The target, a lipid/polyisoprenoid-binding YceI-like domain-containing protein from Actinomycetota: MTEQTTTTKQALPTGTWNADTVHSTVGFAVPYLTGNFQGTFSDFDARLSDGVLVGTAEVASVQVKDPNLEAHLQSPDFFDAERFPQLSFEARDISRSGDDLSIAGMLTLKGHTEAVEIEGHINDPASDPYGGERFGLQLETTVDRTKFGLNWNNPLPSGDPALANDVTIIVDLQLVKES

The starting binder, a 70-residue minibinder: SRKEKILEMYEIVIEFFGFVIKQLKEAIEEFKNSSSEERRKEIKSKIFFLIFLLYLAEDRMEELEELLAE

Predicted complex (target, then binder):
Amino acid sequence: MTEQTTTTKQALPTGTWNADTVHSTVGFAVPYLTGNFQGTFSDFDARLSDGVLVGTAEVASVQVKDPNLEAHLQSPDFFDAERFPQLSFEARDISRSGDDLSIAGMLTLKGHTEAVEIEGHINDPASDPYGGERFGLQLETTVDRTKFGLNWNNPLPSGDPALANDVTIIVDLQLVKES
Amino acid sequence: SRKEKILEMYEIVIEFFGFVIKQLKEAIEEFKNSSSEERRKEIKSKIFFLIFLLYLAEDRMEELEELLAE
Repeated sequence: MTEQTTTTKQALPTGTWNADTVHSTVGFAVPYLTGNFQGTFSDFDARLSDGVLVGTAEVASVQVKDPNLEAHLQSPDFFDAERFPQLSFEARDISRSGDDLSIAGMLTLKGHTEAVEIEGHINDPASDPYGGERFGLQLETTVDRTKFGLNWNNPLPSGDPALANDVTIIVDLQLVKES
Repeated sequence: SRKEKILEMYEIVIEFFGFVIKQLKEAIEEFKNSSSEERRKEIKSKIFFLIFLLYLAEDRMEELEELLAE
């Protein structure tokens, strides 16, 4: 057995970093007919500390174009926000090659926890106009929503499903160093 | 043409909307005729999702109408 010392903490900036939620976004897209059904979560947090990336989003903060769709998404057949008010993510397995990241973590949604593989891009730390230090982190992954009990669908006349099972999750973070 | 492509997309969405309306009517009739609580729950979930799809289709039609007005 070969033991290797990994420097995953050197793959990401050291210290403690919190998301600037004003300049960050958490979104998703699902293929639907001739386009995509897209949304964001407006109430979320993310934190990087000691090589561990953790994130949460309030399901009730989901934003889509139509408020009626927002209400449907929170219902028991969808996210079931009353019973499962948050989605959460944790990753300890982060590797870097240049500005590209490969992240393995666990996503919890609607009481289901599944392993996810995330592709990322990092912008190195720089001084910000607010007197602090920040870096950028862009994350993208595709997950099968049916693994989280999000099975709602309907066949088209052709027999194909109206909504794809694969959901693209797109996260764009600015992380600010905690003083 | 771009306009012709947008009109084709619009027609697809309208046909889908009509298809969902038909399914919704059938689900409502099935609900009325069901005496099983388990089956009624399943039908309610389907009805709820069909309503979700009607909202999605309506939003898509509105978006395409805006593109046609450009």

The site is a largely hydrophobic surface formed by target F37 on a strand, L69, H72 and L73 in a helical stretch, and loops bearing Y32 to T34, F78 and W152 to L163. Acidic D66 and D77 lie alongside. The binder's first helix meets the loops, while its second presents a row of bulky side chains to the rest. All structures here, and every gain, loss or tie, are computed estimates rather than measurements.

Each candidate is compared with the parent sequence, the best design up to that point. Replacements always refer to binder residues.

The first candidate combines F16Y, F48R and L53V. In the starting binder, F16 lies against target Y32, L33, L156 and A162, F48 against H72, S75 and F78, and L53 against N154. The predicted call is no real change in binding, so the parent stays. Y16 hydrogen-bonds to target N154 and the P155 backbone, R48 forms a salt bridge with D77, and V53 still meets N154. Lost packing on target Y32, F78 and F37 may offset the polar gains.

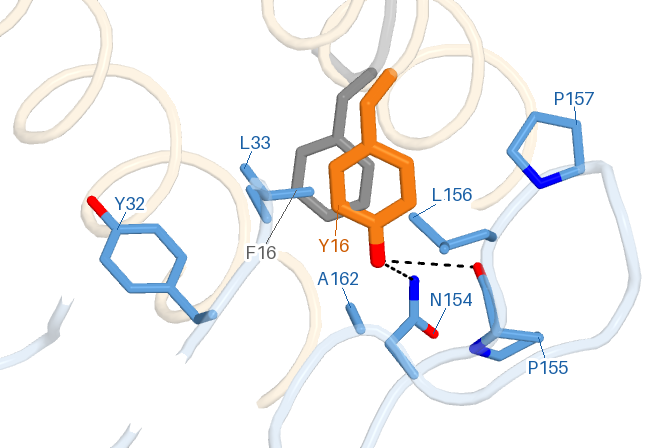
F16Y beside target Y32, L33, N154 to P157 and A162, with the old side chain gray, the new one orange and target residues blue. In every panel, a dashed line is a polar contact in that particular model; the description keeps to bonds found in a majority of the models.

L53F comes next, on its own, at a leucine whose partner is target N154. The model suggests that it enhances recognition, and it enters the parent sequence. The phenylalanine reaches target W152, N153, N154 and L163, taking over some contacts from binder F49. A broad nonpolar ring probably fills this part of the loop more completely than leucine does.

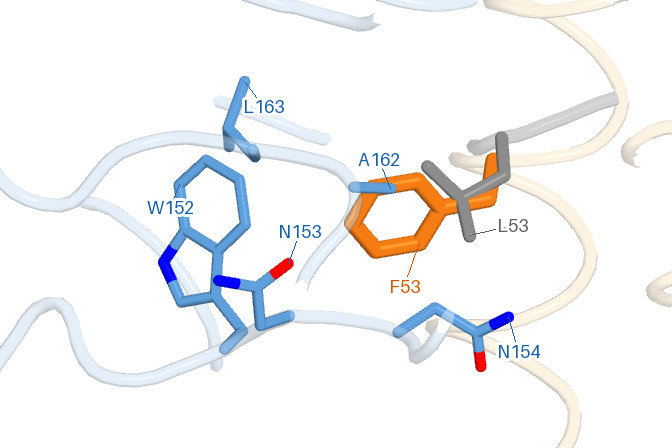
L53F with target W152, N153, N154, A162 and L163.

M9T, E15L and A57Y alter residues that contact target T34, P157 and Y32, respectively. In a word, the prediction is worse, and the set is dropped. T9 keeps T34 and Y57 rests on target Y32 and L33, but L15 loses P157, and other contacts along the first helix shift. The added ring may displace that helix, although no replacement can be blamed individually.

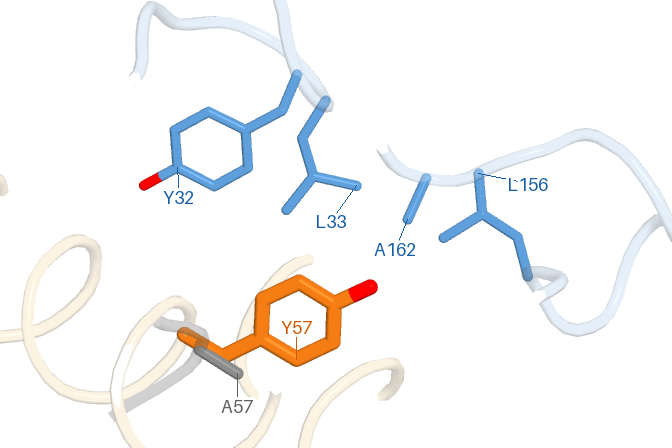
A57Y with target Y32, L33, L156 and A162.

Another candidate trades aromatic rings for smaller side chains through F19M, F48S and Y55I. F19 covers target P155 to P157, F48 touches H72, S75 and F78, and Y55 touches N68, L69 and H72. With these introduced, the modelled complex is tighter, and all are carried forward. M19 retains target L156 and P157, S48 only grazes the surface, and I55 keeps L69. Meanwhile, binder F53 gains target A162 and R60 bonds to the L33 backbone. Shedding bulk perhaps lets the helices settle more closely.

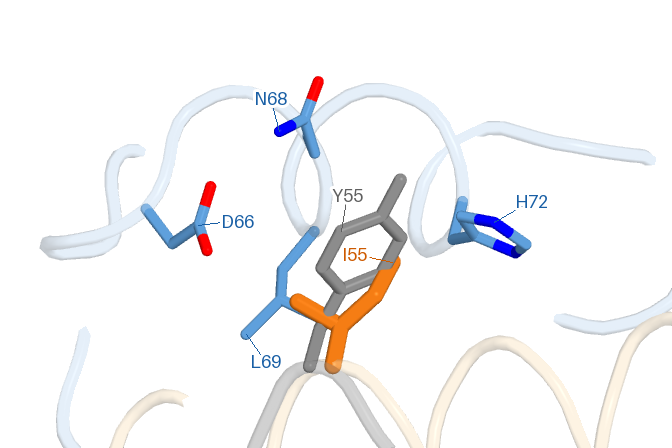
Y55I with target D66, N68, L69 and H72.

L56M changes a leucine seated among target Y32, F37 and L69. In silico, affinity is on par with that of the parent, which is retained. Methionine meets the same residues, suggesting that either medium-sized hydrophobic chain suits this space.

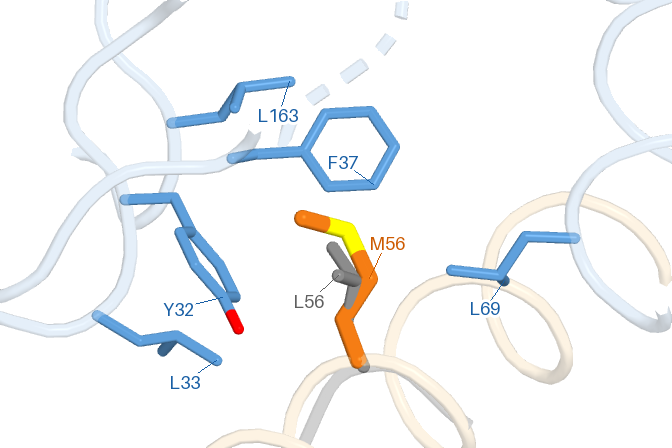
L56M with target Y32, L33, F37, L69 and L163.

F49I, I55Y and D59H are tried together. F49 contacts target D77, F78 and W152, I55 contacts L69, and D59 sits close to the like-charged D66. The prediction calls for enhanced binding, making this the new parent. I49 keeps target W152, the restored Y55 regains N68 and H72, and H59 lies against F37 and L69. Relief of charge repulsion is a plausible contributor. Since favorable candidates have both removed and restored the tyrosine, its own worth is unresolved.

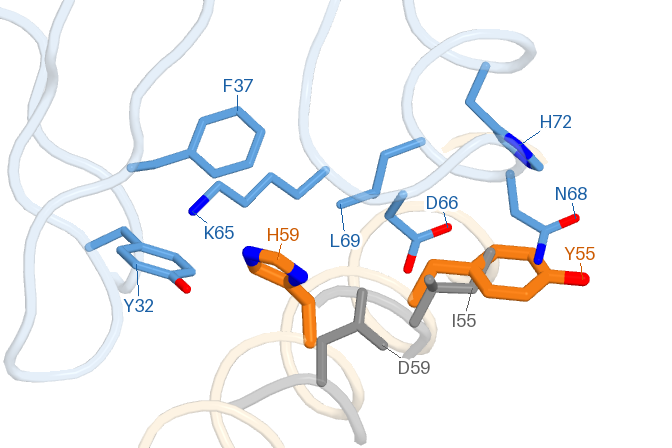
I55Y and D59H with target Y32, F37, K65, D66, N68, L69 and H72.

K44R replaces a lysine that has no lasting contact with the target. The model indicates no effect on recognition, and lysine stays. Arginine finds no partner either, as might be expected when the charge is conserved away from the interface.

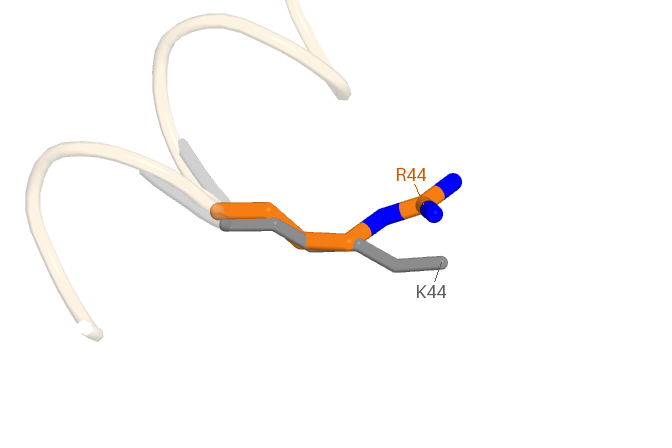
K44R, with no target residue near enough to draw.

K44R and L56M then return alongside G18N. G18 and K44 lie clear of the target, while L56 now touches its Y32, L33, F37 and L69. The computed verdict is neutral, leaving the parent unchanged. N18 and R44 remain unengaged, and M56 keeps all but L33. Binder S48 gains hydrogen bonding to target H72 while F52 and H59 lose some packing, shifts that apparently balance.

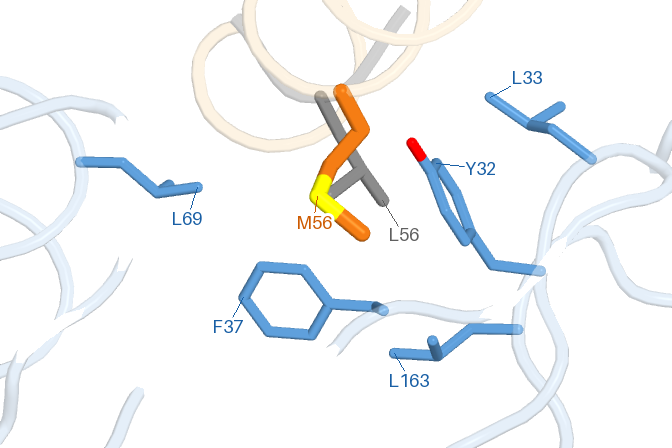
L56M, here accompanying G18N and K44R, with target Y32, L33, F37, L69 and L163.

The following candidate carries M9T, F16H and R60K. M9 touches target T34, F16 spans L33 and the loop around N154 to A162, and R60 rests on Y32 and L33 while hydrogen-bonding to L33 and T34. Once these are introduced, the complex is predicted to be tighter, and the parent takes them all. T9 moves to target L33, and K60 keeps the packing without the hydrogen bonds. H16 bonds to target N154 and the P155 backbone while touching L156, and binder F52 gains target F37 and L163. A compact polar ring may suit this loop, but Y16 made similar bonds in a neutral candidate, so those bonds alone do not explain the gain.

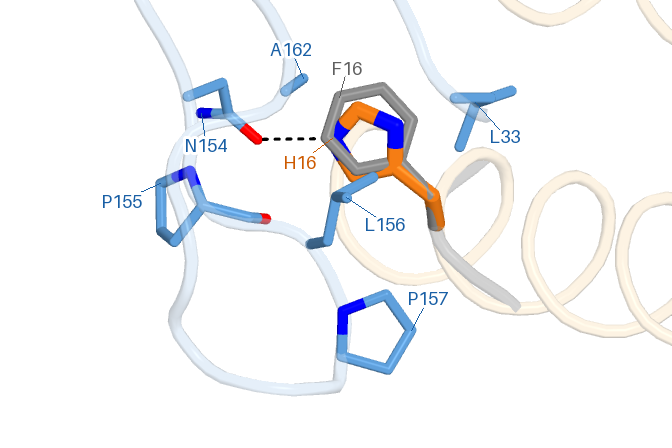
F16H with target L33, N154 to P157 and A162.

I12M, S45Y and F52R are examined next. I12 touches target P157, S45 hydrogen-bonds to D77, and F52 nestles among F37, L69, L73, F78, W152 and L163. Computed affinity falls far below the parent's, and the candidate is discarded. No reliable binding arrangement emerges, so new contacts cannot be described. Forcing a charge into the hydrophobic pocket around position 52 is a likely cause, though the other replacements may contribute.

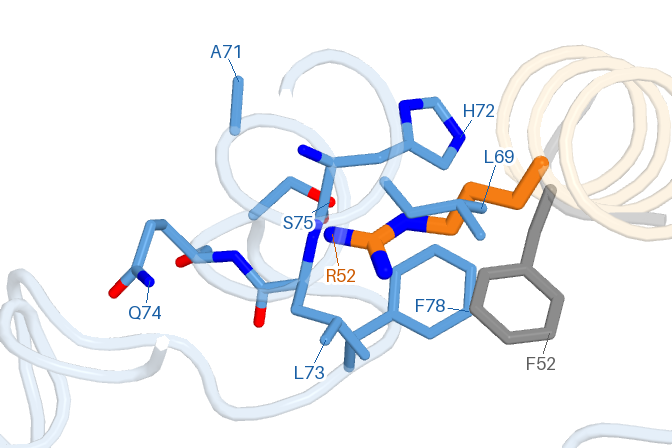
F52R, with the variant laid onto the parent's pose, near target L69, H72, L73, S75 and F78.

H16Y, S48M and F52Y act on the histidine bonded to target N154 and P155, the serine now bonded to H72, and the same pocket phenylalanine. The predicted call is greatly reduced binding, so the parent stands. Again, the binder cannot be placed with confidence. Tyrosine at 16 and larger residues at 48 were accommodated in earlier backgrounds, which points suspicion toward Y52, whose hydroxyl might be buried without a partner.

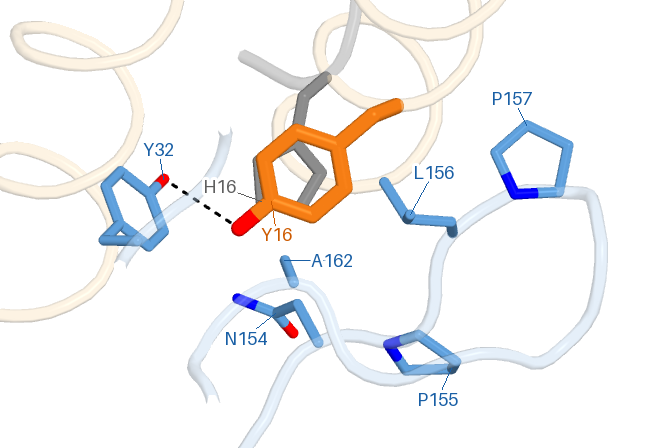
H16Y with target Y32, N154 to P157 and A162.

In the candidate with V13A, S45R and L56V, the outgoing V13 brushes target L33, S45 bonds to D77, and L56 contacts Y32, F37 and L163. The model suggests hindered recognition, and nothing is kept. A13 still skims L33 and R45 makes a salt bridge with D77, but V56 no longer reaches L163. Valine may be too short where leucine and methionine both fit, and an exposed salt bridge often repays little because water competes for both charges.

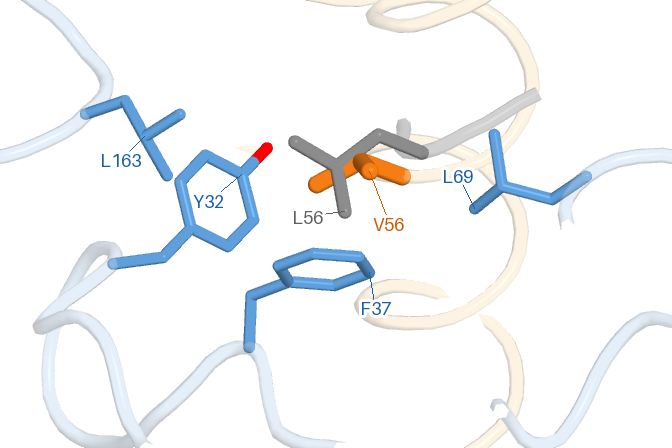
L56V with target Y32, F37, L69 and L163.

Q23S, S45N and F53H change the hydrogen-bond partners of target N154 and D77, together with the ring covering W152 to N154, A162 and L163. The prediction, in brief, is much worse, and the parent is retained. S23 loses contact, whereas N45 preserves the bond to D77. H53 bonds to the target's N154 backbone but gives up W152, A162 and L163. Lost hydrophobic coverage is a likely cost, possibly compounded by the missing glutamine bond.

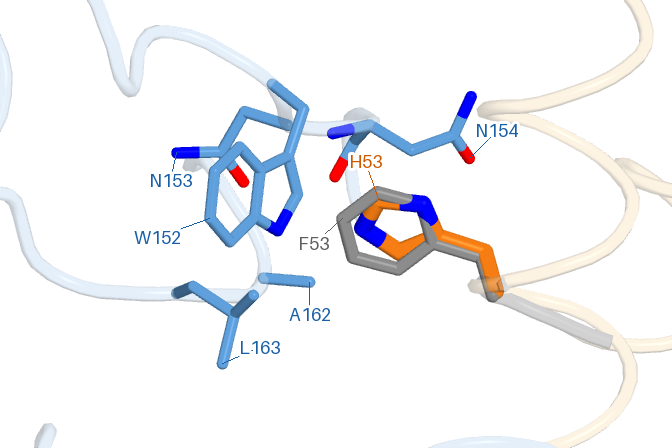
F53H with target W152, N153, N154, A162 and L163.

Y55W enlarges the ring lying on target N68 and L69. With tryptophan in place, the modelled complex is essentially no tighter or weaker, so tyrosine remains. W55 meets the same residues, and its extra surface seems to find nothing more to cover.

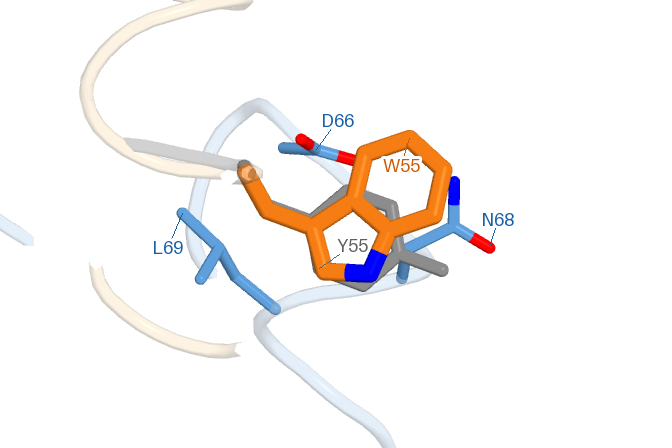
Y55W with target D66, N68 and L69.

F52W, A57L and K60E alter the pocket phenylalanine, an alanine skimming target Y32, and the lysine on Y32 and L33. In silico, affinity declines, and the set is rejected. W52 keeps the pocket contacts and adds target H72, L57 and E60 have the same partners as their predecessors, and binder E63 gains a salt bridge with target K65. These contacts do not explain the decline, though crowding by the larger side chains is possible.

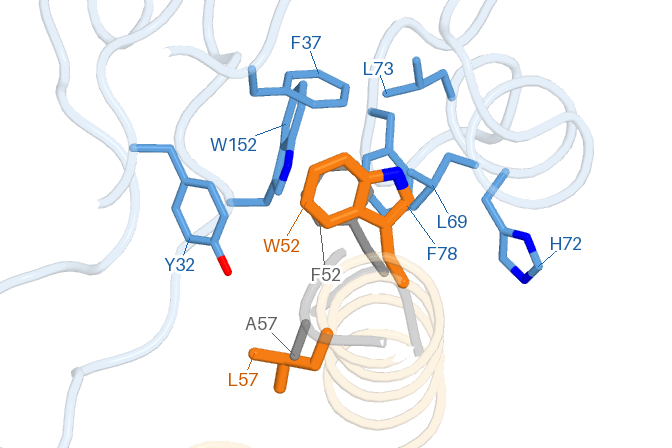
F52W and A57L with target Y32, F37, L69, H72, L73, F78 and W152.

The best design overall is the one completed by M9T, F16H and R60K, which also carries F19M, F48S, F49I, L53F and D59H. It is predicted to bind far better than the starting binder, with a confidently modelled interface.

Its sequence: SRKEKILETYEIVIEHFGMVIKQLKEAIEEFKNSSSEERRKEIKSKISILIFFLYLAEHKMEELEELLAE

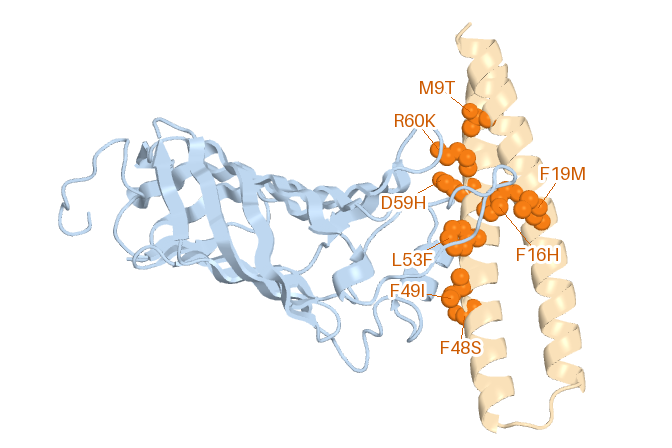
The final complex, with the target pale blue, the binder pale orange and side chains that differ from the start as orange spheres.

Against this target, the predictions favor a hydrophobic core on the binder's second helix. Phenylalanine at 52 fills the pocket lined by target F37, L69, L73 and F78, and phenylalanine at 53, the only improvement isolated by a single replacement, covers target W152 to N154 and L163. Position 56 takes leucine or methionine, and 55 takes tyrosine or tryptophan.

Around this core, the favored design uses binder H16 and Q23 to hydrogen-bond with target N154, M19 to cover L156 and P157, and I49 to meet W152. Serines at binder positions 45 and 48 bond to target D77 and H72, and position 59 carries no acid to repel D66. The predictions argue against charged, polar or larger groups at 52, a polar ring at 53, a shorter chain at 56, and added bulk at 45 or 57, although each of these warnings comes from replacements tested in combination.